# Supplementary Note: A Helical Minibinder on an SOS Response-Associated Peptidase

## The site and the starting design

A tryptophan in a loop, with a tyrosine close by on a helix, gives this site its character: a greasy, aromatic patch with positively charged side chains around it. The target is an SOS response-associated peptidase from Pseudomonas, and the chain shown may be one domain of it. The binder is a helical minibinder of 85 residues. The structures and the effects on binding described here are all computed, sensible guesses from a predictor rather than results from the bench.

Target sequence: MCGRFVQAAAPGAYVKPLSLQGELFGEVSDTQIERYNVAPSTAVWVLTSEEGGARSQTLRWGWAPHWVKGGKPPAINARAETLWTSKYWSAARHHRLIVPADGWYEWVAAEGKQPYYIHATNQAPLFFAAVGLYPTQTRVEQNDDGFAIVTGAADAGLLNIHDRRPLVLPPAVATEWLDNATPTERIEEIAALSGLAADAFTWHQVGKPVGNVKNQGESLIEAST

Starting binder sequence: MSELSEEQLEAILKKLSSIIDSLVEAGVSEEAEYHLSYISPEEFAAILANREEAEAYFEGLVLASADGDEEEAERMRRIFRRFLQ

Computed backbone of the complex, before any changes:
């Protein structure tokens, strides 16, 4: 599963490789975000689907349907294999967003919960596919707004992780995911088949301080010995 | 948020660890393990203080984690039922 990631670049740097069509609503700052330990329950900078384009906004990581009593704990990942049929996701599955990132962390249980930082071999931004509920031109902010990252089965060779990984989309496919006009059949196909394979990523060990969500800073992604 | 004594903190951490170990042994989703690994002991103690709230919290974990897998969901419910008994 994806439970921690890095979003440190400026929003404009994440938007640039996307070929967004139509209008981009919301402010797109050129100030670096500098988050080296993004955790669930925090507000994250995201690109959400919008009629006529996309929207730049912040959105809480974590979502539960209104019929879950108490609304806790919210889900932070959505399994691509059941996303389209699960009662849990019925209100969110048609509301797509992209979570830009520099990379993410995984803990390897077989190595005593050793954290690794995973990122693109070419240093390019990553685009996580996500679903949720969020403000739009026709929907006002609600207290239970939020998102979950779509996950799929882990590829052979990706860090030898045993079961789940985030669905990371190439830029052109991320643009399709955001587009409200993209047919549902194509969206389901994207979720099943269009993620970057393991050979798109590289990784290294990082220090165990990243495990504490209160630790921040660029040193968290530095290779450990 | 109420502060726990050292004895209360140790009891809560032991209970969290025991639940996590049971989930891992049953081979259930890592998402439930994640939430239980990172919930504060104070928040978890507050949840457990009310039976109805504890039941709702654990069912929320099942729904978020099992994702329409009824076999996994039922394994999780059996584990949580044991800790609420």
């Amino acid at each position: 599963m994806c439970g921690r990631f890095v979003q440190a670049a400026a929003p404009g740097a994440y938007v640039k490789p996307l070929s967004l069509q139509g209008e981009l609503f919301g402010e797109v700052s050129d100030t670096q975000i500098e988050r080296y330990n993004v955790a669930p329950s925090t507000a994250v900078w995201v690109l959400t689907s919008e009629e006529g384009g996309a929207r730049s906004q912040t959105l809480r990581w974590g979502w539960a349907p209104h019929w879950v009593k108490g609304g806790k704990p919210p889900a932070i990942n959505a399994r691509a294999e059941t996303l389209w049929t699960s009662k849990y996701w019925s209100a969110a599955r048609h509301h797509r967003l992209i979570v830009p990132a520099d990379g993410w962390y995984e803990w390897v249980a077989a190595e005593g919960k050793q954290p690794y930082y995973i990122h693109a071999t070419n240093q390019a931004p990553l685009f996580f596919a996500a679903v949720g509920l969020y403000p739009t031109q026709t929907r006002v902010e609600q207290n239970d707004d939020g998102f979950a990252i779509v996950t799929g089965a882990a590829d052979a060779g990706l860090l030898n992780i045993h079961d789940r990984r985030p669905l990371v989309l190439p830029p052109a496919v991320a643009t399709e995911w955001l587009d409200n006009a993209t047919p549902t059949e194509r969206i389901e196909e994207i979720a099943a088949l269009s993620g970057l394979a393991a050979d798109a990523f590289t990784w290294h060990q990082v220090g165990k301080p990243v495990g504490n969500v209160k630790n921040q800073g660029e040193s968290l992604i530095e290779a450990s010995t | 948020m109420s502060e726990l004594s050292e004895e209360q903190l140790e009891a809560i951490l032991k209970k969290l660890s025991s639940i996590i170990d049971s989930l891992v042994e049953a081979g259930v989703s890592e998402e439930a393990e994640y939430h239980l690994s990172y919930i504060s002991p104070e928040e978890f103690a507050a949840i457990l203080a009310n039976r109805e709230e504890a039941e709702a919290y654990f069912e929320g974990l099942v729904l978020a984690s099992a994702d329409g897998d009824e076999e996994e969901a039922e394994r999780m419910r059996r584990i949580f039922r044991r800790f609420l008994q």

The tryptophan is W67 and the tyrosine is Y88. In the starting model, L63 on helix 4 of the binder packs against both. The target's basic residues near the interface include R4, K69, K72, R79 and K113. Helix 2 of the binder runs past M1, P40, P73, P74 and I76 of the target, with Y34 and H35 making much of the contact. Binder residues E33 and E72 form salt bridges with the target's K113 and R79.

## Helix 2, helix 1 and the K69 side of helix 4

Trial 1 makes two edits to the starting design: E to K at position 33 and G to A at position 60. On helix 2, E33 forms a salt bridge with the target's K113. On helix 4, G60 lies near V68, K72 and P73 with only marginal contact. With both edits in place, the modelled interaction gets weaker, and the starting design remains the best so far. K33 has no steady contact with the target, while A60 touches the same three residues as lightly as the glycine did. Putting a positive charge near K113 is a likely reason, though this trial alone cannot separate the two edits.

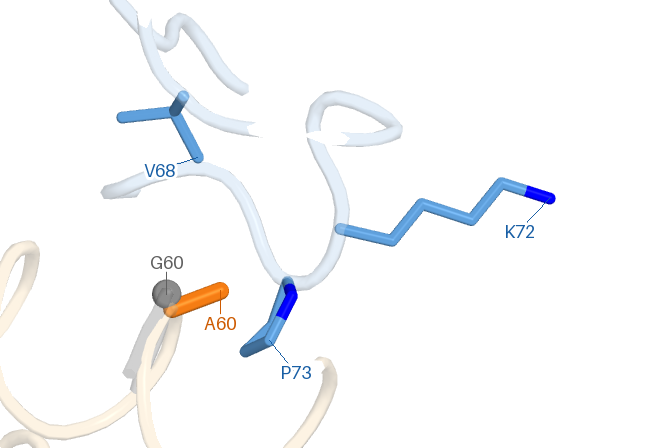
Close-up of the G to A edit at position 60, with the old side chain in gray, the new one in orange and target residues V68, K72 and P73 in blue. Each close-up shows one of several predicted models, with close polar atoms joined by dashes; the text goes by what most predictions agree on, which may be fewer bonds.

Trial 2 is a single edit, L to K at position 16. L16 sits on helix 1 and makes no steady contact with the target. The design ranks about level with the best so far, and the edit is not kept. K16 makes no steady contact either, which fits the lack of effect. The only other change is that the binder's D67 now packs against Y88 of the target.

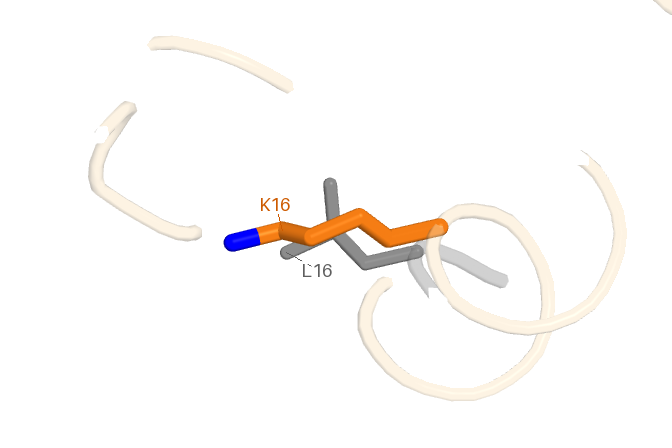
Close-up of the L to K edit at position 16, where no target residue is close enough to be drawn.

Trial 3 pairs A to E at position 56 with G to A at position 60, both on helix 4. A56 packs against the target's K69, and G60 again has only slight contact with V68, K72 and P73. This design ranks higher than the best so far, and both edits are carried forward. A60 now packs on V68, while E56 touches K69 only lightly. Elsewhere the binder's E30 gains contact with M1, Y34 loses its contact with M1, and Y38 loses a hydrogen bond to R4. An acidic side chain near a lysine is favorable in charge, but the gain belongs to the pair, since neither edit is tried alone.

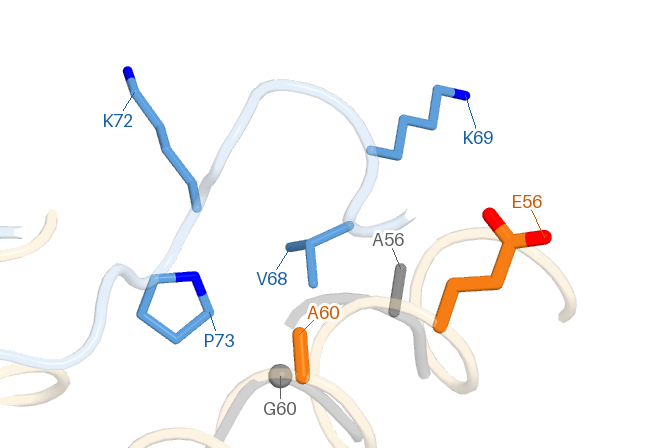
Close-up of the G to A edit at position 60 and the A to E edit at position 56, with target residues V68, K69, K72 and P73.

Trial 4 again changes two positions on helix 4: E to R at position 53 and L to K at position 63. E53 forms a salt bridge with the target's K69, and L63 packs on W67 and Y88. The design ranks far lower, so neither edit is kept. The model no longer settles on a trustworthy placement of the binder, which leaves no new contacts to interpret. Both edits look unfavorable, one setting a positive charge near a lysine and the other setting a charge against an aromatic patch, but their shares in the loss are unknown.

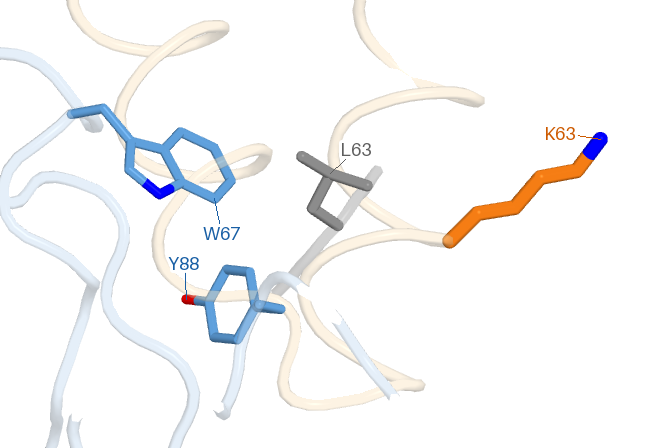
Close-up of the L to K edit at position 63, with the variant laid onto the earlier design's pose and target residues W67 and Y88 drawn.

## The loop at T82, the P40 patch and the middle of helix 4

Trial 5 edits the loop that follows helix 4, D to G at position 67. The backbone of D67 hydrogen-bonds to the target's R79, and its side chain hydrogen-bonds to S86. The modelled interaction gets stronger, and G67 joins the best design so far. The glycine's backbone now hydrogen-bonds to T82. On helix 2, Y34 regains its packing on M1 and Y38 its hydrogen bond to R4, while H35 loses contact with P74 and E30 comes near D163, a residue of like charge. Glycine's small size and flexibility may suit this loop, although the contacts alone do not prove it.

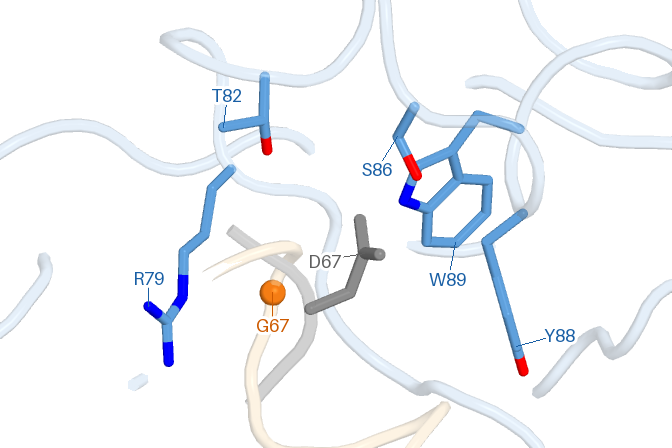
Close-up of the D to G edit at position 67, with target residues R79, T82, S86, Y88 and W89.

Trial 6 is Y to L at position 38, on helix 2. Y38 hydrogen-bonds to the target's R4 and to the backbone of G211, and packs on V213. Despite the loss of those contacts, the design ranks higher, and L38 is carried forward. The leucine packs on P40. Nearby, the binder's Y34 picks up a hydrogen bond to R4, and both Y34 and H35 pack on I76. A plausible reason is that a nonpolar side chain suits the proline.

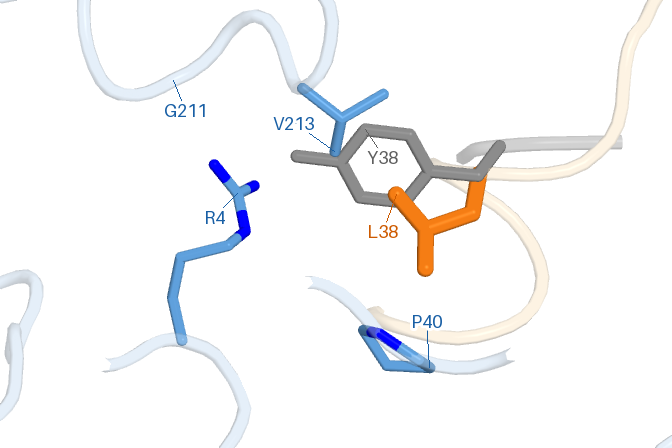
Close-up of the Y to L edit at position 38, with target residues R4, P40, G211 and V213.

Trial 7 changes A to P at position 64, within helix 4. A64 packs on the target's A75. The modelled interaction becomes far weaker, and the alanine stays. P64 still packs on A75 and adds Y88, so its own contacts do not explain the drop. Over on helix 2, E31 loses its salt bridge with R79 and its packing on M1, turning instead to A75 and I76. Proline generally fits poorly inside a helix, which may be the cause.

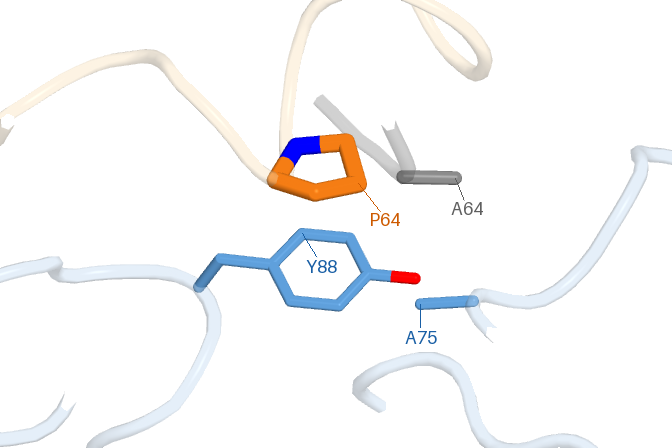
Close-up of the A to P edit at position 64, with the old binder laid onto the new pose and target residues A75 and Y88 drawn.

Trial 8 returns to the loop with G to H at position 67. In the best design so far, the backbone of G67 hydrogen-bonds to the target's T82. The histidine variant ranks far lower and is dropped. The model gives no reliable placement, so its contacts cannot be read. The larger side chain may simply not fit here.

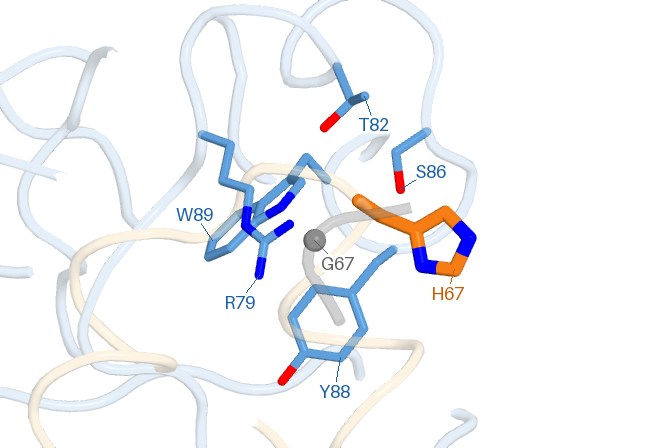
Close-up of the G to H edit at position 67, with the variant laid onto the earlier design's pose and target residues R79, T82, S86, Y88 and W89 drawn.

Trial 9 is Y to R at position 34, on helix 2. Y34 is among the busiest binder residues: it packs on M1, G3, P40 and I76 of the target and hydrogen-bonds to R4 and to the backbone of G3. With arginine there, the design ranks lower, and Y34 is retained. R34 keeps only the packing on M1 and sits close to R4, so repulsion between like charges probably contributes.

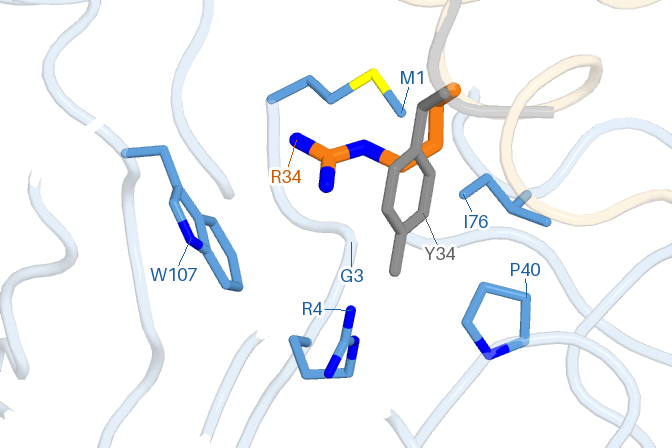
Close-up of the Y to R edit at position 34, with target residues M1, G3, R4, P40, I76 and W107.

Trial 10 tries G to S at position 67, where the glycine's backbone hydrogen bond to T82 is again the contact at stake. The modelled interaction gets weaker, and G67 stays. On paper S67 does more: it keeps the bond to T82, packs on R79, and adds hydrogen bonds to the backbone of R79 and to W89. The contacts therefore do not account for the result, though even a small side chain may cost this loop something.

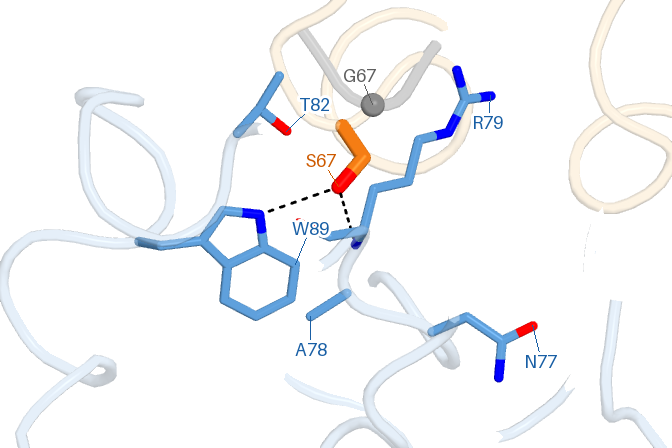
Close-up of the G to S edit at position 67, with target residues N77, A78, R79, T82 and W89.

## The D163 and R79 edges

Trial 11 is E to G at position 30, on helix 2. E30 lies close to the target's D163, and the two carry like charges. The outcome is a near tie with the best design so far, which is left unchanged. The backbone of G30 hydrogen-bonds to D163. Removing the like charge brings no clear gain, so this edge probably matters little.

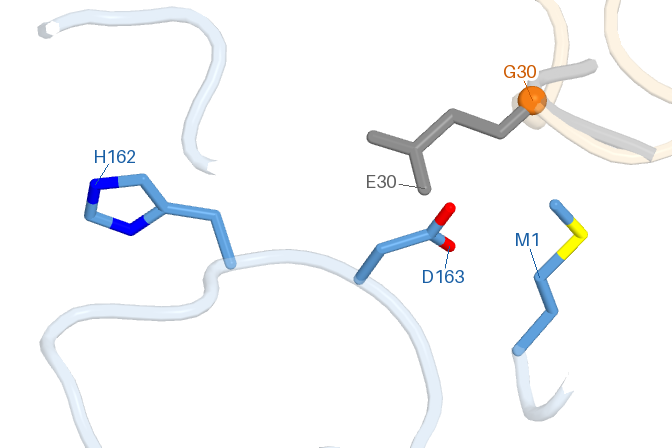
Close-up of the E to G edit at position 30, with target residues M1, H162 and D163.

Trial 12 changes the same residue from E to D at position 30, keeping the negative charge on a shorter side chain. Once more the ranking hardly moves, and E30 remains. D30 hydrogen-bonds to H162 of the target, a new contact with no visible benefit.

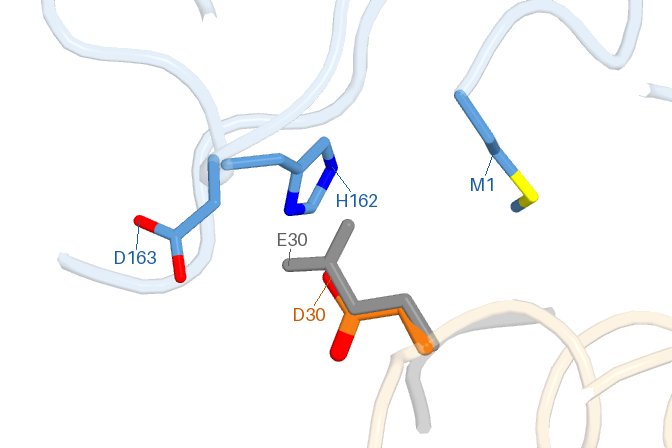
Close-up of the E to D edit at position 30, with target residues M1, H162 and D163.

Trial 13 is E to V at position 72, on helix 5. E72 forms a salt bridge with the target's R79. The design holds its level without improving, so the edit is not adopted. V72 has no steady contact, and the model also loses the salt bridge from E33 to K113 and the backbone hydrogen bonds from S65 and A66 to R79. That so many losses cost so little is not explained by the contacts, but the binder's E31 still pairs with R79 and may compensate in part.

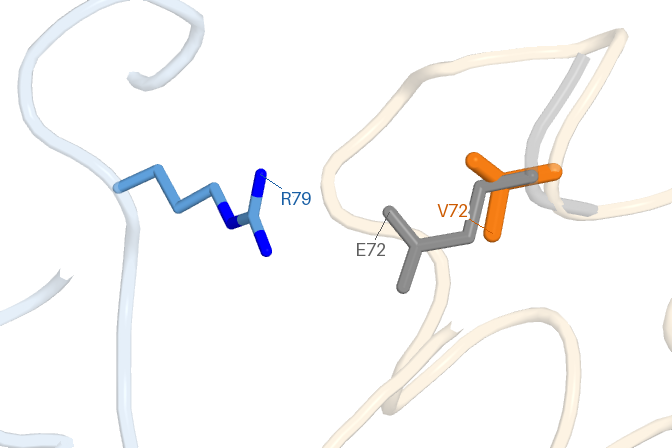
Close-up of the E to V edit at position 72, with target residue R79.

## Helix 4 over A75 and W67

Trial 14 combines E to L at position 30 with A to L at position 64. E30 is the residue near D163, and A64 packs on A75 of the target. The pair ranks far lower, and neither edit is kept. No dependable pose emerges, so there are no contacts to compare. Since position 30 accepts both G and D, the bulkier residue at position 64 is the likelier culprit, but leucine at position 30 is never tested alone.

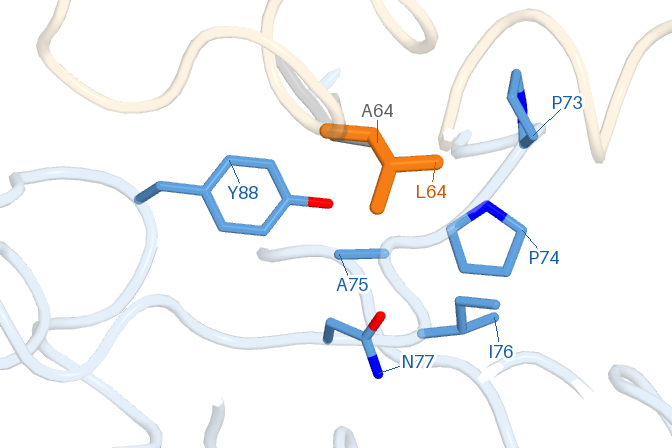
Close-up of the A to L edit at position 64, with the variant laid onto the earlier design's pose and target residues P73, P74, A75, I76, N77 and Y88 drawn.

Trial 15 joins E to Q at position 43, on helix 3, with L to Q at position 63. E43 forms a salt bridge with the target's K72, while L63 packs on W67, V68 and Y88. The modelled interaction gets far weaker, and both original residues stay. The binder shifts on the target, Q43 has no steady contact, and Q63 reaches only Y88. Losing a charge pair and placing a polar side chain on a greasy patch could each contribute.

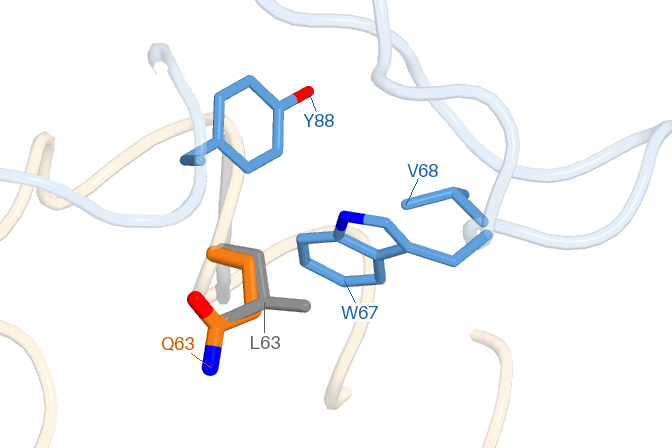
Close-up of the L to Q edit at position 63, with target residues W67, V68 and Y88.

Trial 16 sets E to S at position 56 alongside L to A at position 63. E56 packs on the target's K69, and L63 covers W67, V68 and Y88. This design also ranks far below the best so far, and neither edit is adopted. S56 has no steady contact, and A63 keeps only Y88. Alanine is nonpolar but small, so lost coverage of the patch is a reasonable suspect, with the share of E56 unresolved.

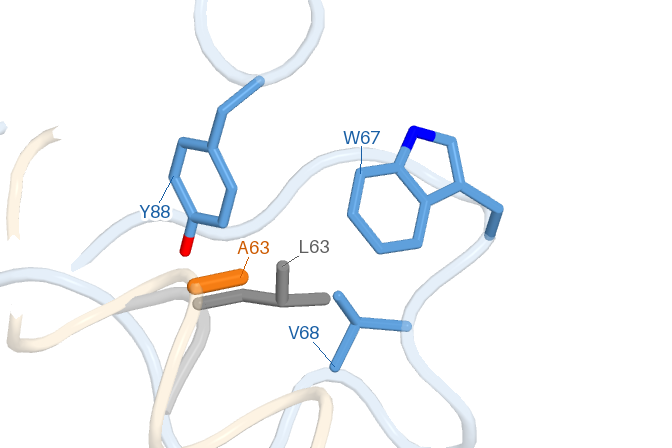
Close-up of the L to A edit at position 63, with target residues W67, V68 and Y88.

## The final design

The overall best is the design that stands after trial 6. It carries E56, A60, G67 and L38, and it ranks far higher than the starting design in the predictions.

Final binder sequence: MSELSEEQLEAILKKLSSIIDSLVEAGVSEEAEYHLSLISPEEFAAILANREEAEEYFEALVLASAGGDEEEAERMRRIFRRFLQ

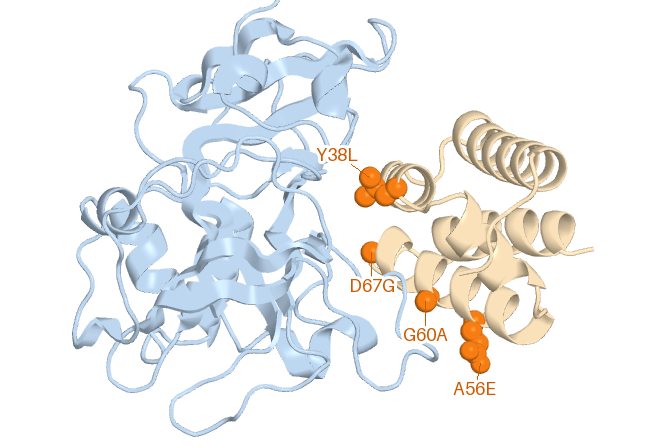
The whole final complex, with the target in pale blue, the binder in pale orange and the side chains that differ from the start shown as orange spheres.

## What this target wants from a binder

The predictions favor a greasy side chain of leucine's size at position 63, over the target's W67, V68 and Y88. Lysine, glutamine and alanine all accompany large losses there, though always with a second edit. Next to it, position 64 favors a small residue against A75: proline alone ranks far lower, and leucine does too in a pair. In the loop, position 67 favors glycine over aspartate, serine and histidine.

On helix 2, position 34 favors tyrosine, which can both pack and hydrogen-bond around M1 and R4, and position 38 favors leucine beside P40. The basic rim of the target appears to suit acidic binder residues, such as E33 near K113, E43 near K72, and E53 and E56 near K69, but the trials that change these always change something else as well. Not every contact there is essential, since E72 can be lost at little predicted cost, and position 30 tolerates glycine or aspartate.

What to avoid, then, is added positive charge facing R4, K69 or K113, polar or undersized residues over W67, and bulk or proline at position 64. A longer list of contacts is no guarantee either, as serine at position 67 shows.